The starting design was a 76-residue minibinder that laid two helices against its target, a carrier domain-containing protein from Lentisphaerota.

Target sequence: MAAKNVPRIIKIIKDLSKNKTVGIDTKLLDSGVIDSLMTMKLIEMLEKEFSVSIPNEEFTHFNFNTIKAMSELVDRLNIKGSKKK

Starting design: MSEEEFVRRWLRRIERAYRDFARALRYYERREGAGEEEEEGGEEEVRREIESLRENLRMLARFFDDLLKAYRRLRQ

All structures and outcomes here were computed, and none was measured in an experiment.

The binder's Phe6, Trp10, Phe63 and Leu67 covered a hydrophobic patch formed by target Met40, Ile43 and Phe59. On the first helix, Arg9 and Arg13 made salt bridges with target Glu44 and Glu47, respectively. On the second, Asn56 hydrogen-bonded to the target backbone and Asp66 to target Ser36. Both chains have an Asn56; throughout, residues belong to the binder unless marked as the target's.

## Design 1: D20A

Asp20, on the first helix, only grazed target Asn56. The D20A variant, set against the starting design, was a stronger predicted binder and became the working design. Ala20 made no lasting contact, but Arg13 gained a hydrogen bond to target Asn56. Removing a nearby carboxylate may have freed the arginine for that interaction.

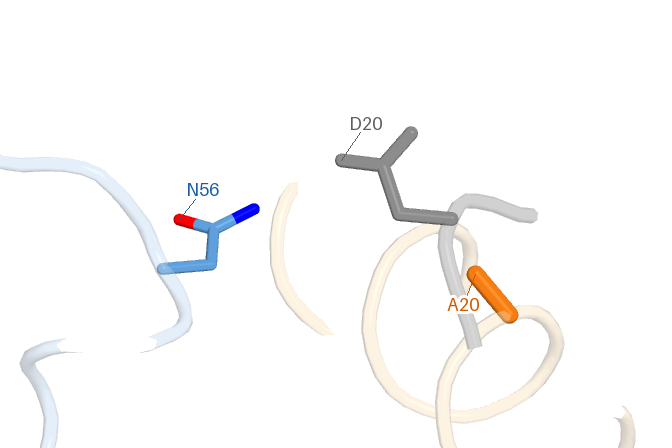
D20A beside target Asn56, with the old side chain gray, the new one orange and the target's residues blue. These views use one predicted model apiece and draw its polar contacts as dashes; the discussion ignores those that don't recur across predictions.

## Design 2: N56T

The binder's Asn56 lay against target Glu57 and hydrogen-bonded to the backbone of target Glu57 and Phe59. Under N56T, predicted binding was worse, and the mutation was dropped. Threonine made neither bond, and Glu55 lost its packing against target Thr60. A short, branched side chain probably could not reach the backbone in this arrangement.

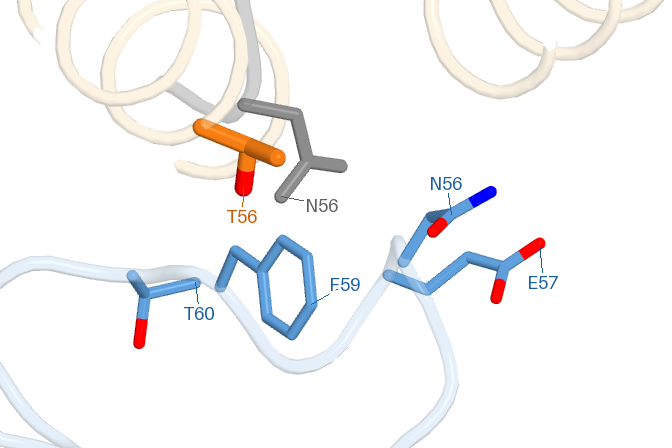
N56T with target Asn56, Glu57, Phe59 and Thr60.

## Design 3: F21Y

Phe21, on the first helix, rested against target Asn56 and Glu57. Relative to the working design, F21Y was expected to bind about the same, and it was not kept. Tyrosine packed against target Phe59 and hydrogen-bonded to the backbone there and at target Glu57. Neighboring contacts were reshuffled, with Arg13 and the binder's Asn56 each losing a hydrogen bond, so gains and losses may have canceled.

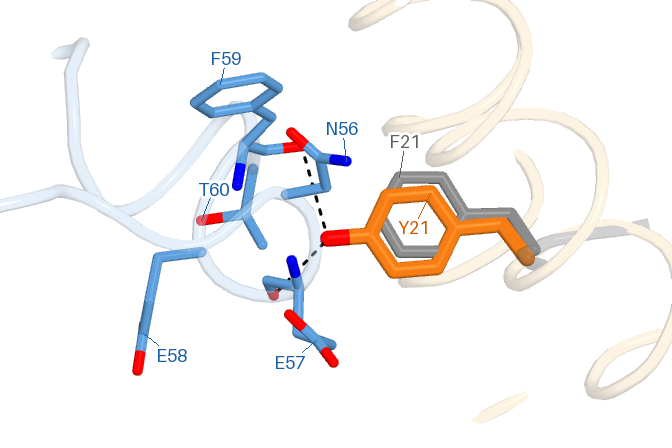
F21Y with target Asn56 through Thr60, the old binder overlaid on the new pose.

## Design 4: R9E

Arg9 formed a salt bridge with target Glu44. Binding was modeled for the charge reversal R9E, which hurt it greatly, so arginine stayed. The variant could not be placed reliably on the target. The likely cause was repulsion between the new glutamate and target Glu44.

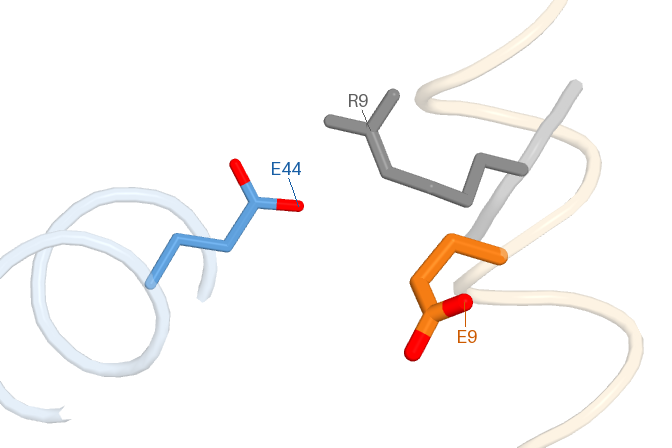
R9E with target Glu44, the variant overlaid on the earlier design's pose.

## Design 5: W10I, E55S, N56H

Trp10 contacted target Met40, Ile43 and Phe59 and hydrogen-bonded to target Glu44. On the second helix, Glu55 and Asn56 bonded to the backbone between target Glu57 and His61. With all three mutated, predicted binding worsened sharply, and the set was discarded. No dependable arrangement of the complex emerged. Losing the broad tryptophan ring is a plausible cause, but its effect cannot be separated from the other two.

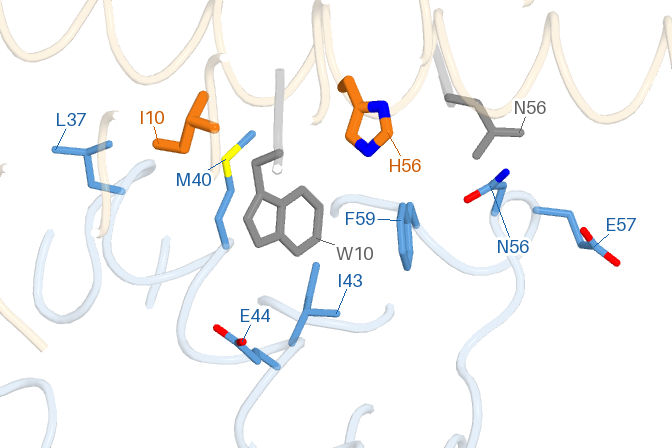
W10I and N56H with target residues including Met40, Ile43, Glu44, Glu57 and Phe59.

## Design 6: R13Y, E55K, R62N

Arg13 paired with target Glu47 and hydrogen-bonded to target Asn56 and the backbone of target Ile54. Glu55 contacted target Thr60 and His61, while Arg62 brushed target Ser36. This variant, set against the working design, was a far weaker predicted binder and was rejected. Its position on the target was uncertain. Tyrosine cannot replace arginine's charge, which may have mattered, though no mutation was isolated.

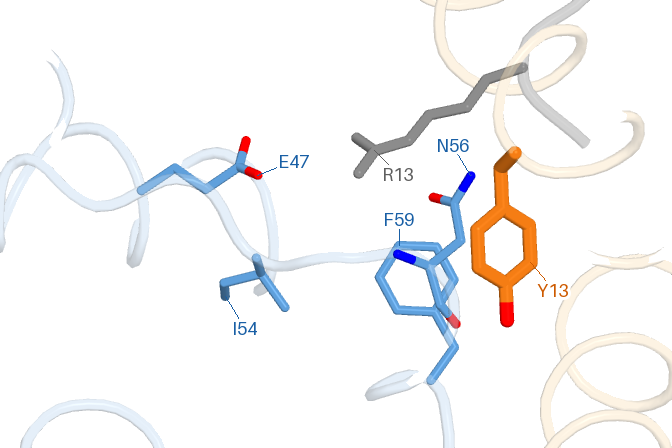
R13Y with target Glu47, Ile54, Asn56 and Phe59, the variant overlaid on the earlier design's pose.

## Design 7: F63W

Phe63, on the second helix, sat against target Thr39, Met40, Ile43 and Phe59. Under F63W, predicted binding was better, and the mutation joined the working design. Tryptophan kept the first three contacts and reached target Ser36, while Ala17 and Phe21 took up packing against target Phe59. Although a few contacts elsewhere disappeared, the larger ring probably filled this mostly nonpolar surface more fully.

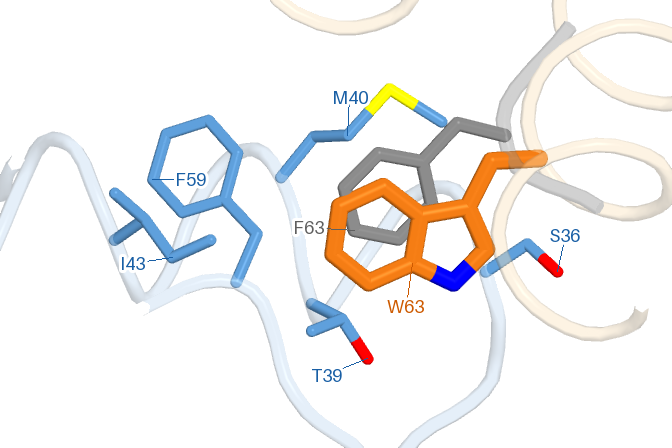
F63W with target Ser36, Thr39, Met40, Ile43 and Phe59.

## Design 8: A24M

Ala24, on the first helix, had no stable contact with the target. Relative to the working design, A24M was expected to bind about equally, and alanine stayed. Methionine found no partner either, probably because this position lay too far from the interface.

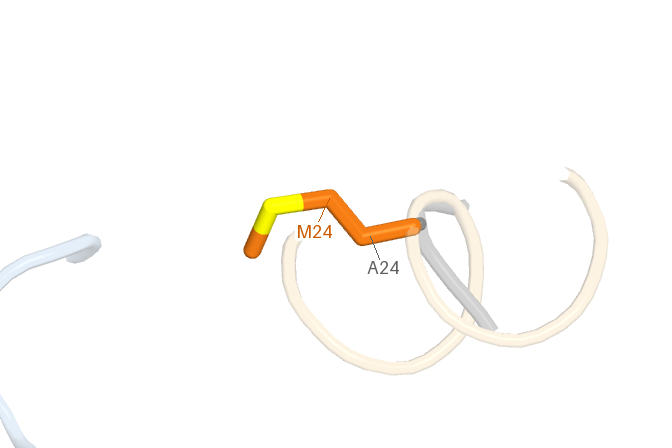
A24M, with no target residue near enough to draw.

## Design 9: R62Q

Arg62, on the second helix, made only glancing contact with target Ser36. Binding was computed for R62Q, which neither helped nor hurt and was left out. Glutamine touched the same serine just as lightly, suggesting that the positive charge contributed little here.

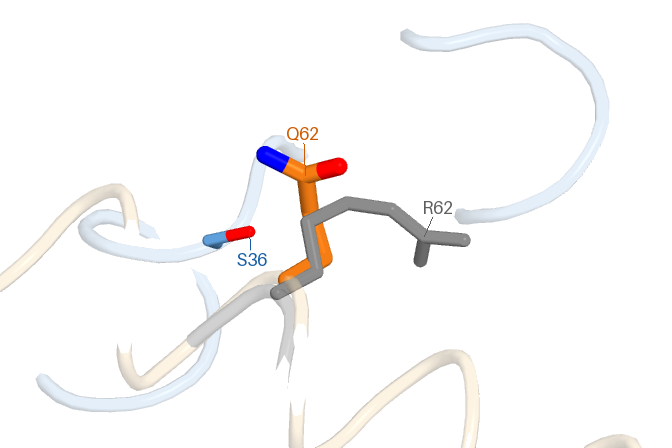
R62Q beside target Ser36.

## Design 10: W10Y, R16D, L60I

Trp10 spanned the hydrophobic patch and bonded to target Glu44, whereas Arg16 and Leu60 merely skimmed target Asn56 and Phe59, respectively. With these mutations together, predicted binding worsened greatly, and none was kept. Tyr10 still met target Met40 and Ile43, but no longer target Glu44 or Phe59. Asp16 and Ile60 stayed marginal, Arg9 lost its salt bridge, and Trp63 left target Ile43. The smaller ring may have loosened the interface's center, although the other mutations could share responsibility.

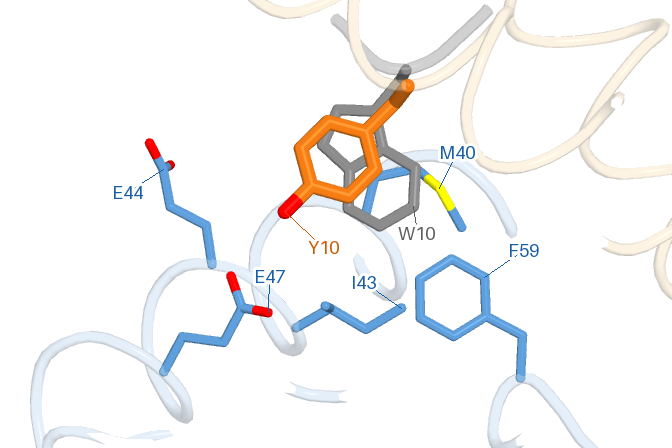
W10Y with target Met40, Ile43, Glu44, Glu47 and Phe59.

## Design 11: R9K

Lysine replaced Arg9, the salt-bridge partner of target Glu44. The R9K variant, set against the working design, was an equivalent predicted binder and was not adopted. Lysine preserved the bridge, suggesting that either positive side chain suits this acidic neighbor.

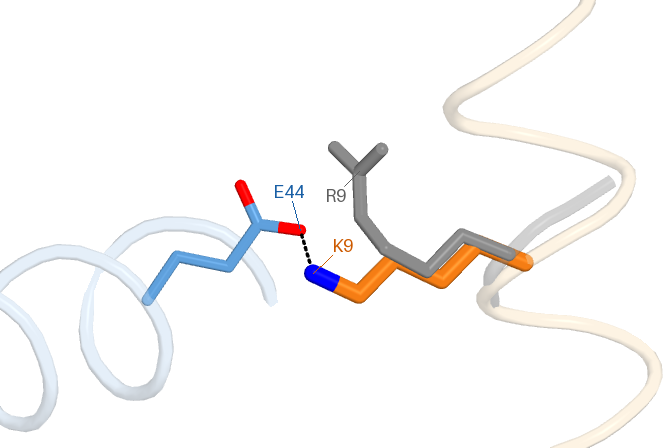
R9K beside target Glu44.

## Design 12: F6L

Phe6, early in the first helix, lay across target Met40, Lys41 and Glu44. Under F6L, predicted binding was essentially unaffected, and the working design stood. Leucine only grazed target Glu44, Arg9 lost its salt bridge, and Trp63 gained contact with target Phe59. The contacts do not readily explain this tolerance, but it suggests that R9E suffered from more than a missing bridge.

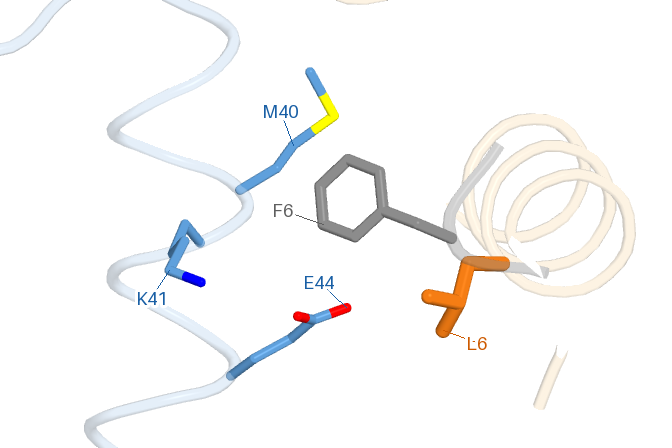
F6L with target Met40, Lys41 and Glu44.

## Design 13: I14V

Ile14, on the first helix, just reached target Met40. Relative to the working design, I14V was expected to bind much the same, and it was set aside. The shorter valine lost that contact, and Glu55 stopped packing against target His61. Apparently neither loss mattered much.

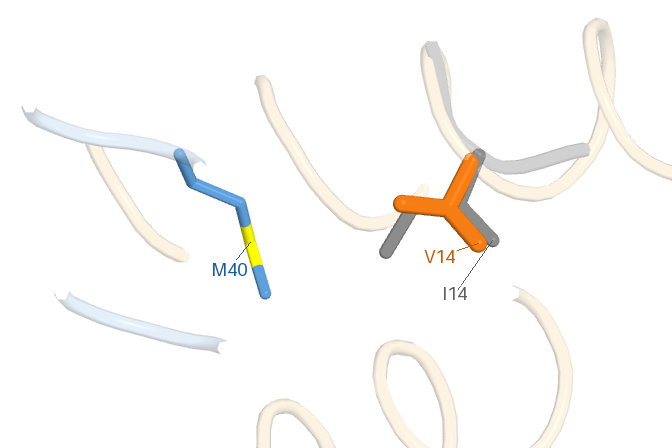
I14V near target Met40.

## Design 14: F6W, I14V, F21Q

Phe6 contacted target Met40, Lys41 and Glu44, Ile14 brushed target Met40, and Phe21 now rested on target Glu57, Phe59 and Thr60. Binding was modeled for the combination, which helped, and all three mutations entered the working design.

Trp6 kept the old contacts, reached target Leu37 and hydrogen-bonded to target Glu44. Gln21 traded packing for a hydrogen bond to the backbone of target Phe59, a residue that Trp63 now also touched. Val14 remained peripheral. Since I14V alone had been neutral, the gain plausibly involved Trp6, Gln21 or both, each offering a hydrogen-bonding group that phenylalanine lacks.

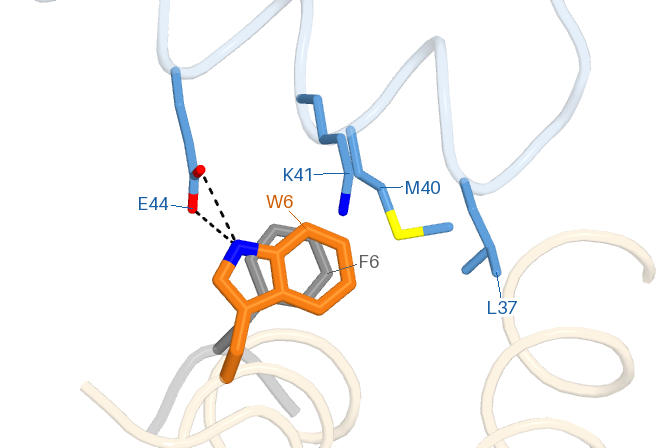
F6W with target Leu37, Met40, Lys41 and Glu44.

## Design 15: R9K, E55R, N56S

Arg9 paired with target Glu44, and Glu55 hydrogen-bonded to target His61. The binder's Asn56 now lay against target Thr60 and bonded to the backbone of target His61. With all three mutated, predicted binding held, and the working design was unchanged. Lys9 and Ser56 reproduced the earlier contacts, while Arg55 kept the packing without the hydrogen bond. Serine may have coped better than threonine because it is unbranched, or because this position's partners had shifted.

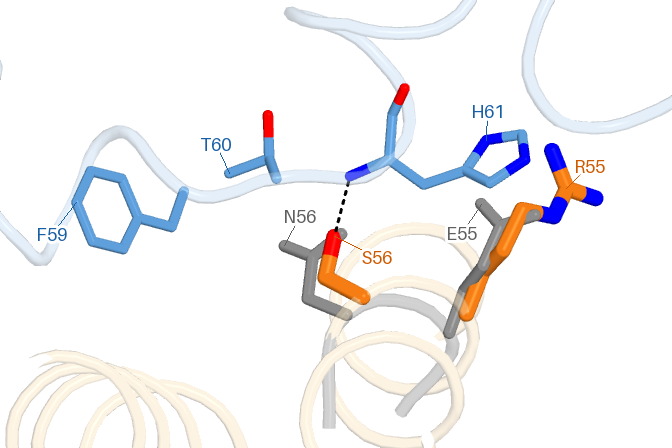
N56S and E55R with target Phe59, Thr60 and His61.

## Design 16: R9E, E55N, L60R

Arg9 bridged to target Glu44, Glu55 engaged target His61, and Leu60 lightly touched target Phe59. This variant, set against the working design, was a much weaker predicted binder and was discarded. Glu9 and Asn55 made no lasting contacts, and Trp6 lost target Leu37, although Arg60 packed against target Phe59 and bonded to its backbone. R9E had been very damaging alone, so charge repulsion probably contributed again.

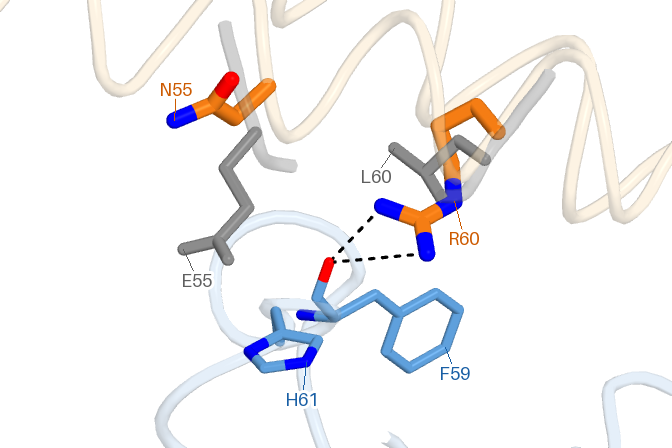
L60R and E55N with target Phe59 and His61.

## The best design and what the target wants

Design 14 was the best overall. It carried F6W, I14V, D20A, F21Q and F63W, and was predicted to bind far better than the starting design, with a confidently modeled interface.

Final sequence: MSEEEWVRRWLRRVERAYRAQARALRYYERREGAGEEEEEGGEEEVRREIESLRENLRMLARWFDDLLKAYRRLRQ

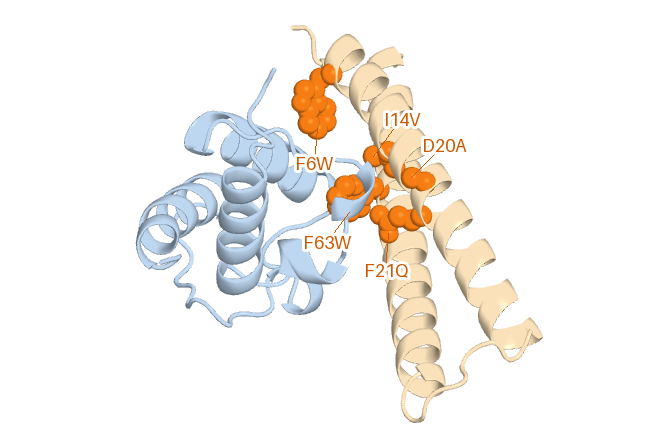
The whole final complex, with the target pale blue, the binder pale orange and side chains that differ from the start as orange spheres.

The predictions favor large aromatic side chains over the patch around target Met40, Ile43 and Phe59. Tryptophan has the clearest support at binder position 63; at positions 6 and 10, its support comes from combined mutations. Beside these rings, the predictions favor arginine or lysine at 9, facing target Glu44, and probably arginine at 13, facing target Glu47.

Along target Asn56 through His61, they favor alanine over aspartate at binder position 20 and a polar side chain able to bond to the backbone at 56, perhaps also at 21. Positions 14, 24 and 62 tolerated the substitutions tried singly. The predictions argue against a negative charge at 9 and threonine at 56 and, less directly, against replacing Trp10 or Arg13.